Side-chain changes in a minibinder designed against archaeal elongation factor 1-beta

The target was archaeal elongation factor 1-beta, represented by this sequence: MAEVIITFKVMPEDIEVDLNKLEKEVKEFLNKHGEVGKTEREKIAFGLEAVVMIFVMDESKGSTDFIEDNIRNIDGVQSVEVTDVRRAIG

The starting design was a minibinder of 64 residues: MSKKIFKKAYEEMKEYLSEEEQEEFLYLLKNYSPRQIKSALKYLVEEHGNPKIEEIYDRYLAKQ

The two are predicted to dock like this:
């Protein structure tokens, strides 16, 4: 079984969203479906930041659409974008 | 609120902004929602402290 390595970029609704809480909630969801790796903050402009997260899951579990949908429904999330996908061909 | 208002605010603010701040403002306009943009610009006004920037923000973007 091959693993897929996905980079998510999660944008808050505004600069007042607690990014530590947002990150924690996203991690709690993702850890039910795979392994969260490196996380970091990306500065956008004037206090607006994104939460960037590396996530590893089994490719046999199918599409990431349900993952993106669930993250988007977390309170304070404006959007989620997949910025990179890598497959470990084994 | 349409992005047209943010563009007008930019044109008046830009002479008071650094080159980096101008680039950041334009990046916001291109890529983010009005809510995200307005909250970031409120941050800019508060952190910058320039009364001209605050005056322009108030004229075009004033909060209640």
């Amino acid at each position: 079984m091959a693993e897929v390595i996905i980079t998510f970029k999660v944008m808050p609704e505004d600069i007042e969203v607690d990014l530590n809480k947002l990150e924690k909630e996203v991690k709690e969801f993702l850890n039910k479906h795979g392994e969260v790796g490196k996380t970091e903050r990306e500065k956008i402009a004037f206090g607006l930041e994104a939460v960037v997260m590396i996530f590893v899951m089994d490719e046999s579990k199918g599409s990431t659409d349900f993952i993106e949908d669930n993250i988007r429904n977390i309170d304070g999330v404006q959007s989620v974008e997949v910025t990179d996908v890598r497959r470990a061909i084994g | 609120m349409s992005k047209k208002i943010f563009k007008k605010a930019y044109e008046e603010m830009k002479e008071y902004l650094s080159e980096e701040e101008q680039e950041e403002f334009l990046y916001l306009l291109k890529n983010y929602s009005p809510r995200q943009i307005k909250s970031a610009l409120k941050y800019l006004v508060e952190e910058h402290g320039n009364p001209k920037i605050e005056e322009i923000y108030d004229r075009y973007l004033a909060k209640q």

The site on the target had two chemically distinct parts. One was a hydrophobic patch running from I44 and A45 in a strand, through F46 and G47 in a loop, to L48 in the next strand. The other was more polar and included the acidic loop residues E13 and D14, with M11, P12, I15 and Q78 nearby. In the starting design, the binder's second helix lay against the hydrophobic patch, Y32 in the binder's following loop touched target M11, I44 and L48, and the third helix reached from the acidic loop to target F46.

All structures and outcomes described here were computed, and none was measured experimentally. A script chose the changes, and each variant was built on the running best and compared with it.

The first variant, F25L, was predicted to be harmful. In the starting design, F25 in the binder's second helix rested against target F46, and with leucine in its place the binder could not be positioned reliably. Leucine is hydrophobic but lacks the flat aromatic face of phenylalanine, so a poorer fit of shape was plausible, although there were no dependable new contacts to confirm it.

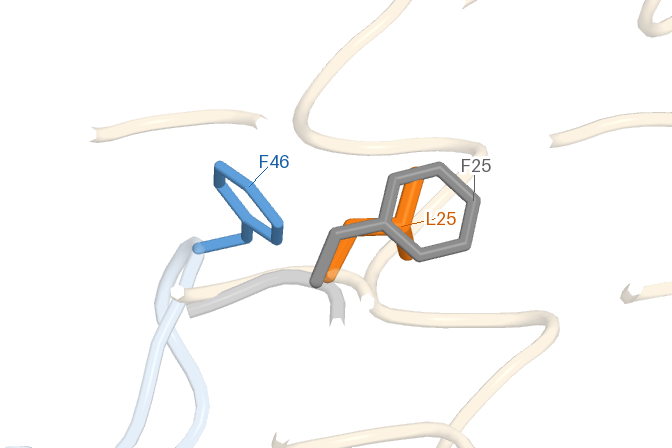
The F25L change beside target F46, with the old side chain in gray, the new one in orange and the target's residues in blue. The close-ups each come from a single predicted structure, whose polar contacts are dashed; the description keeps to bonds found in a majority of the models.

With L28V, predicted binding was essentially unchanged. L28, also in the binder's second helix, had packed against target A45 and F46. The shorter valine only grazed them, and binder E21 lost its contact with F46 as well. The interface apparently tolerated looser packing here but gained nothing from it, so the starting design remained the running best.

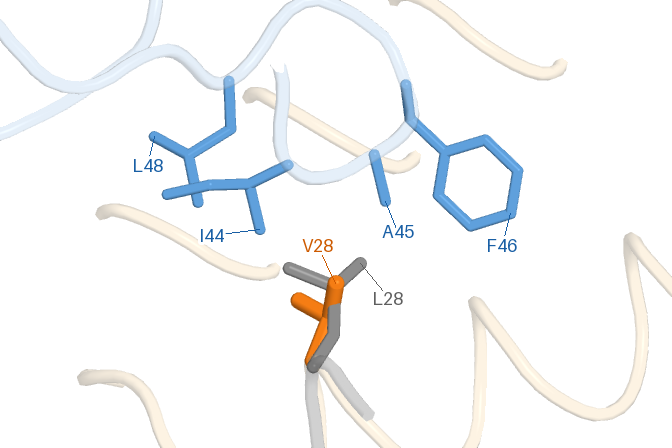
The L28V change, shown with target I44, A45, F46 and L48.

The modelled interaction got weaker with F25W. Phenylalanine's contact with target F46 again gave way to a complex whose arrangement was uncertain. Tryptophan is aromatic too, so a ring was evidently not sufficient, and its larger indole may have been difficult to accommodate. Phenylalanine was retained.

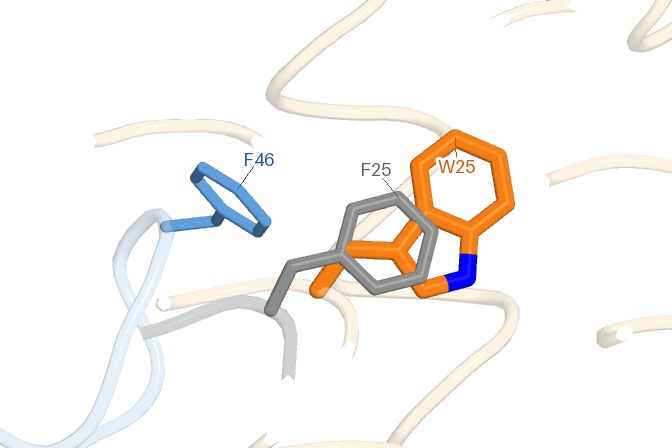
The F25W change next to target F46.

L28W was computed to be strongly unfavorable. Where leucine had sat against target A45 and F46, the tryptophan variant had no trustworthy docked arrangement. Since the smaller valine had been tolerated, crowding against the target's loop was a reasonable inference. The starting design stayed in place.

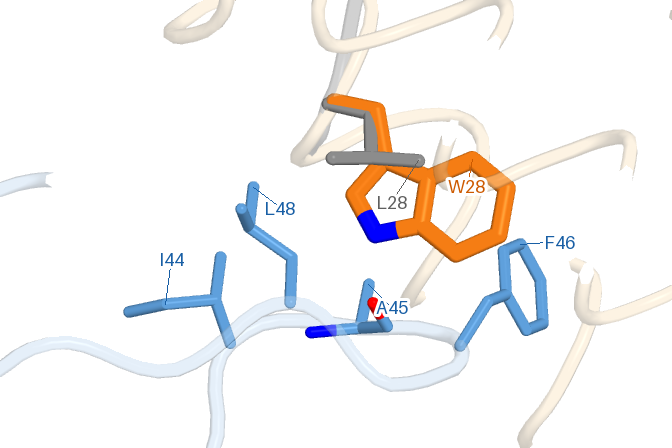
The L28W variant laid onto the earlier design's pose, with target I44, A45, F46 and L48.

Predicted binding was greatly improved by E24K. Glutamate at this position in the binder's second helix had packed against target A45 and F46, and lysine did the same, while binder F25 slipped to only a marginal contact with F46. No new salt bridge appeared, so the contacts alone did not explain the gain. Lysine offers a longer hydrocarbon stretch to a nonpolar surface, and reversing the charge may also have suited a target rich in acidic residues. This variant became the running best, and E24K was carried forward.

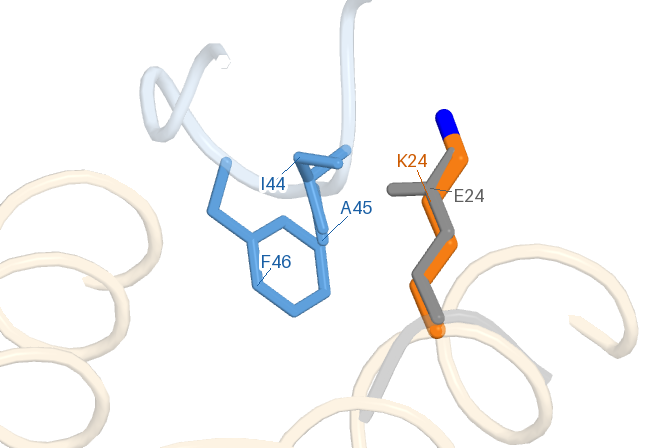
The E24K change, shown with target I44, A45 and F46.

Removing that side chain with K24G was predicted to be harmful. Glycine kept only a trace of the contact that lysine had made with target A45 and F46. The loss of packing and of positive charge could both have contributed, as could the tendency of glycine to destabilize a helix. Lysine was kept.

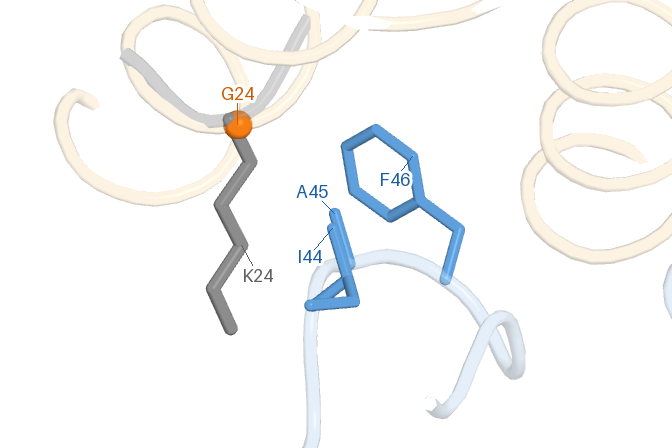
The K24G change alongside target I44, A45 and F46.

L28M made the modelled interaction much weaker. Methionine lay against target A45 and F46 just as leucine had, so the contacts offered no clear reason. One reading, consistent with the valine and tryptophan variants, was that binder position 28 suited a compact, branched side chain and had little room for one that reached farther. The change was discarded.

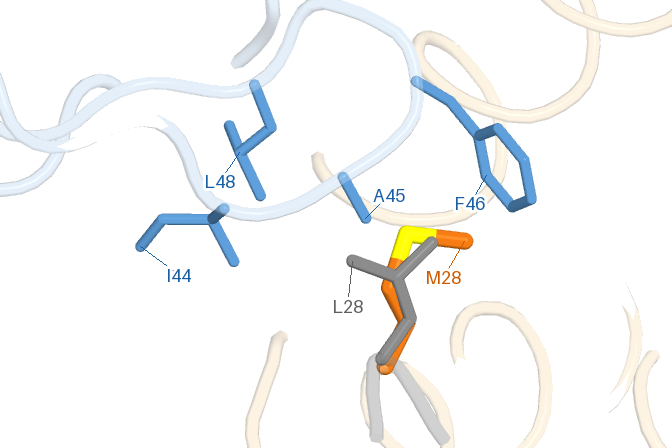
The L28M change with target I44, A45, F46 and L48 around it.

S33T was computed to be favorable. In the loop between the binder's second and third helices, serine had scarcely reached target Q78, whereas threonine packed against it. Threonine keeps the hydroxyl group and adds a methyl, which probably filled a small gap without sacrificing polarity. The running best now carried E24K/S33T.

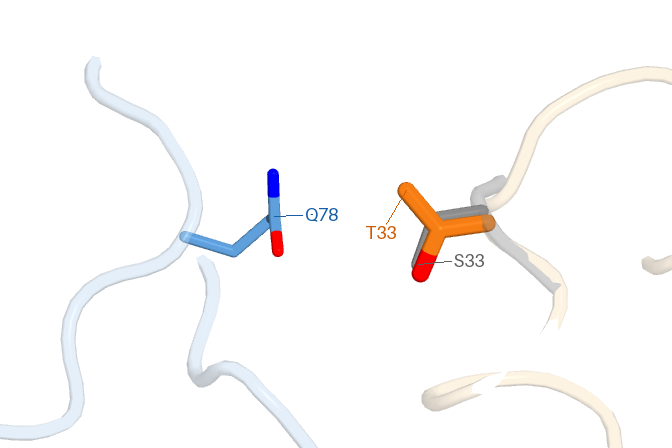
The S33T change beside target Q78.

With K24M, predicted binding was sharply reduced. Methionine preserved lysine's contacts with target A45 and F46, so lost packing was not an evident cause. The two side chains are both long and flexible, but methionine is uncharged. Together with the results for glutamate and glycine, this suggested that positive charge mattered at binder position 24, perhaps through longer-range attraction to the target or an effect on the binder's own helix. The running best kept its lysine.

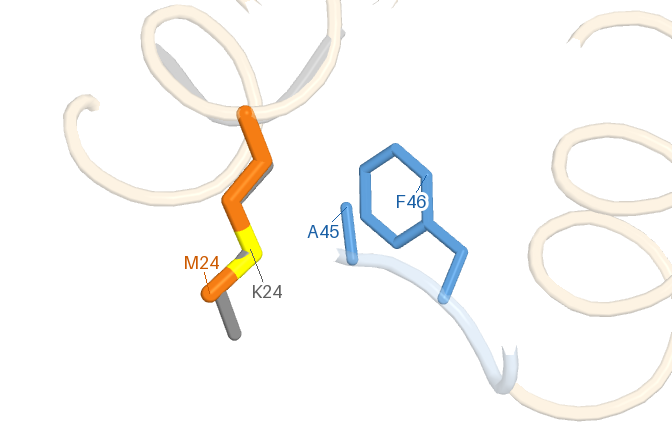
The K24M change, shown with target A45 and F46.

In the binder's third helix, L44W was predicted to be very harmful. Tryptophan touched target F46 as leucine had, and binder A40 came into contact with that ring too, but binder S39 no longer packed against target I15. The bulkier side chain may have shifted the helix, trading its fit along the target's E13 to I15 loop for extra contact at F46. Leucine was retained.

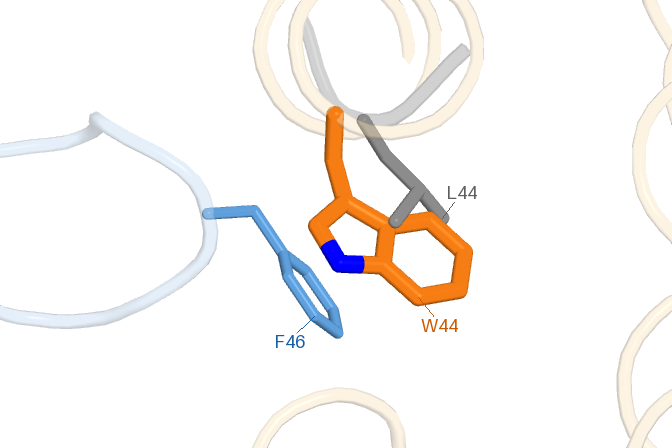
The binder's L44W change next to target F46.

E21D was predicted to be harmless, though it brought no clear benefit. Both glutamate and the shorter aspartate touched target F46 from the binder's second helix. With the charge and the contact preserved, the length of this side chain seemed to matter little, and the change was not carried forward.

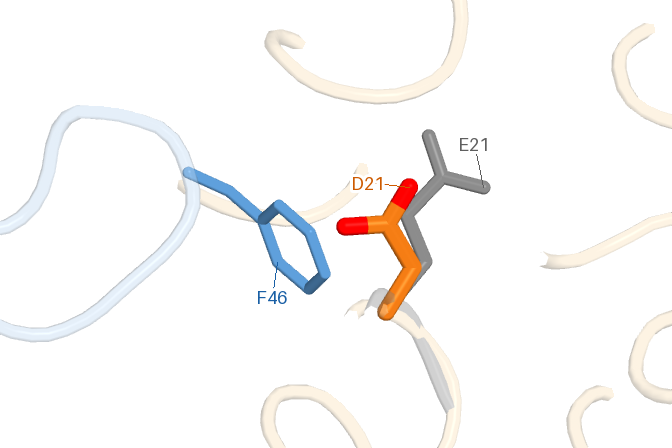
The E21D change beside target F46.

Predicted binding was also about unchanged with F25I. Phenylalanine only brushed target F46 in the running best, and isoleucine made a fuller contact. Elsewhere, binder Q36 gained contact with target L48 and binder A40 with F46, while binder L41 lost its contact with F46. These shifts may have offset one another. An aromatic ring was thus dispensable at position 25 in this background, although leucine and tryptophan had been tested before E24K/S33T and were not directly comparable. The running best kept F25.

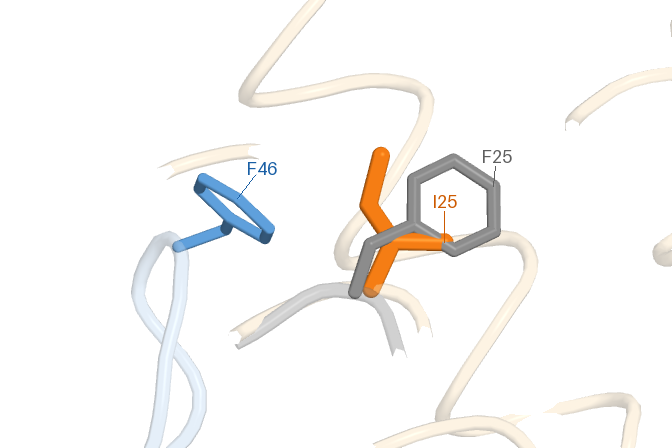
The F25I change, shown with target F46.

L41V left the modelled interaction about as strong as before. Leucine in the binder's third helix had rested on target F46, whereas valine made no consistent contact with the target, and binder Q36 lost its packing against target Q78. Other binder residues still surrounded F46, which may explain why the loss was tolerated. The change was not adopted.

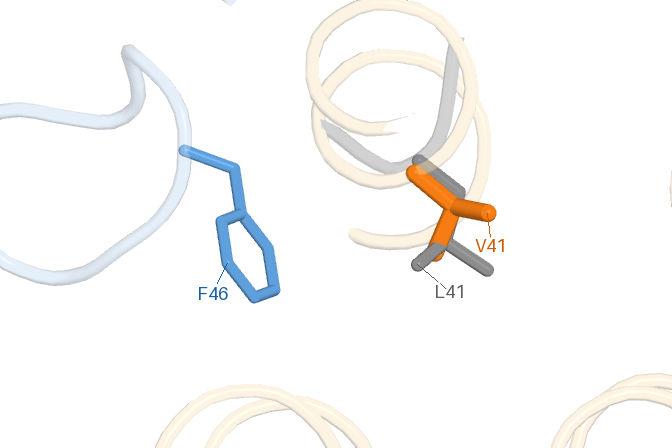
The L41V change in relation to target F46.

R35Y was computed to be highly unfavorable. R35, near the beginning of the binder's third helix, had packed against target E13 and D14 and formed salt bridges with them. With tyrosine there, no reliable placement of the binder emerged. A neutral aromatic side chain cannot pair charges with these carboxylates, and the loss of that anchor was the likely cause. Arginine stayed.

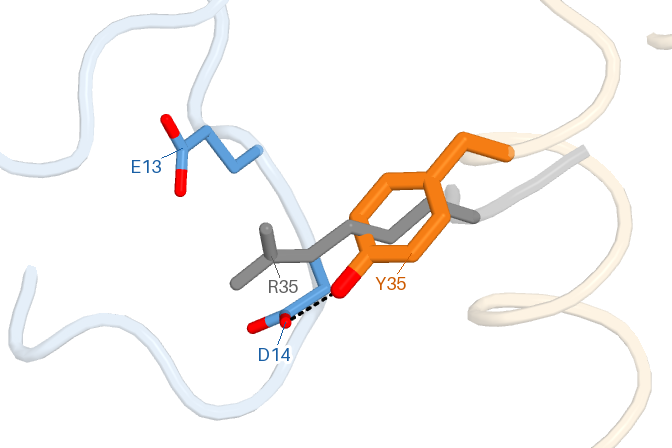
The R35Y change beside target E13 and D14.

Predicted binding was reduced by T33Q. Glutamine in the binder's loop still lay against target Q78, so the contacts did not account for the difference. Threonine had now outperformed both a smaller and a longer polar residue, possibly because its short, branched side chain reached Q78 with little flexibility to lose. It remained in the running best.

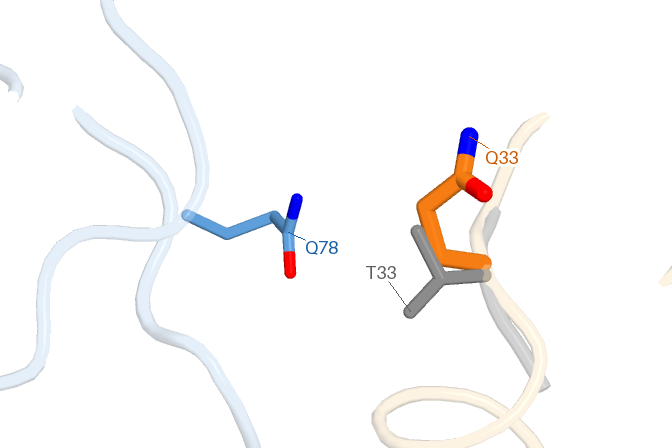
The T33Q change next to target Q78.

The modelled interaction got far weaker with R35N. Asparagine hardly reached target E13 and D14, and the salt bridges made by arginine disappeared. Binder Q36 also lost its packing against target Q78, as did binder S39 against target D14. A short, neutral amide appeared unable to hold this end of the helix against the acidic loop, and the change was rejected.

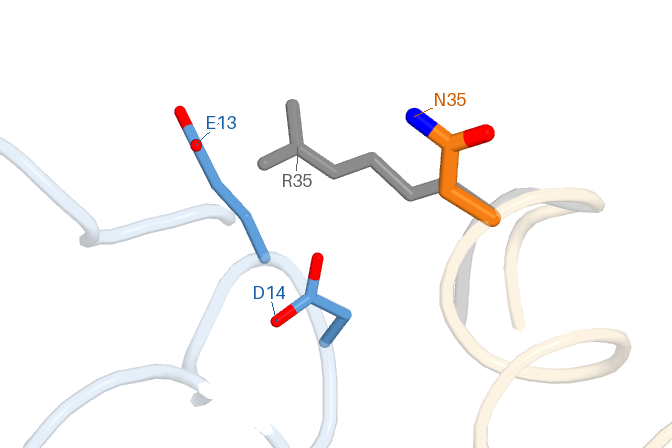
The R35N change, shown with target E13 and D14.

R35H was predicted to be very harmful. Histidine packed against target D14 and formed a hydrogen bond with it, but it lost the contact with E13 and replaced none of the salt bridges. Histidine is shorter than arginine and mostly uncharged at neutral pH. Taken with tyrosine and asparagine, it suggested that hydrogen bonding could not substitute for a positive charge with long reach, and R35 was kept.

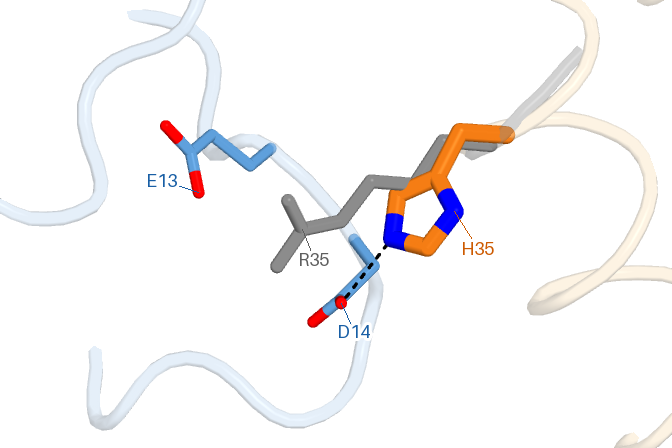
The R35H change alongside target E13 and D14.

The best design overall was E24K/S33T. Its predicted binding was greatly improved over that of the starting design, and its interface was modelled with confidence. Its sequence was: MSKKIFKKAYEEMKEYLSEEEQEKFLYLLKNYTPRQIKSALKYLVEEHGNPKIEEIYDRYLAKQ

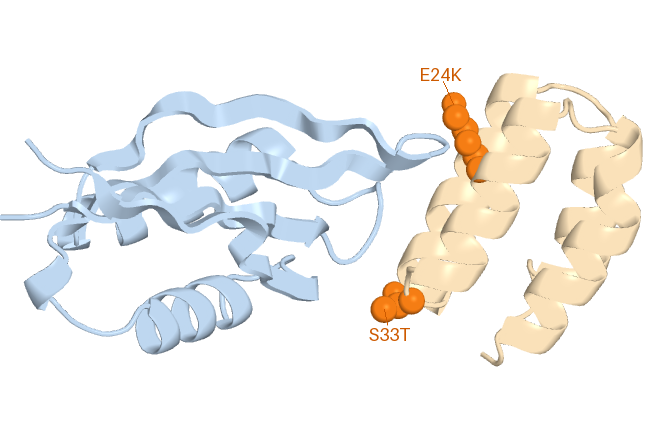
The whole final complex, with the target in pale blue, the binder in pale orange and the side chains changed by E24K/S33T as orange spheres.

The predictions favored a binder that enclosed the target's hydrophobic patch while presenting positive charge to its acidic loop. At binder position 35, they favored arginine bridging to target E13 and D14, and every replacement tried was strongly unfavorable. At position 24, lysine against target A45 and F46 was preferred to glutamate, glycine or methionine, even without a salt bridge. Position 28 suited leucine and tolerated valine, while at position 33 threonine fitted against target Q78 better than serine or glutamine.

Around these positions, binder Y27, Y32, Y43 and L44 covered the hydrophobic patch, and binder Q36 and S39 formed hydrogen bonds to the backbone of target P12 and I15, respectively, although of these only L44 was varied. Aspartate at binder position 21, isoleucine at 25 and valine at 41 were each tolerated. The predictions argued against giving up the positive charge at 24 or 35, against methionine at 28 and, in the starting background, against leucine at 25. They also disfavored extra bulk around target F46, where tryptophan reduced predicted binding at binder positions 25, 28 and 44 alike.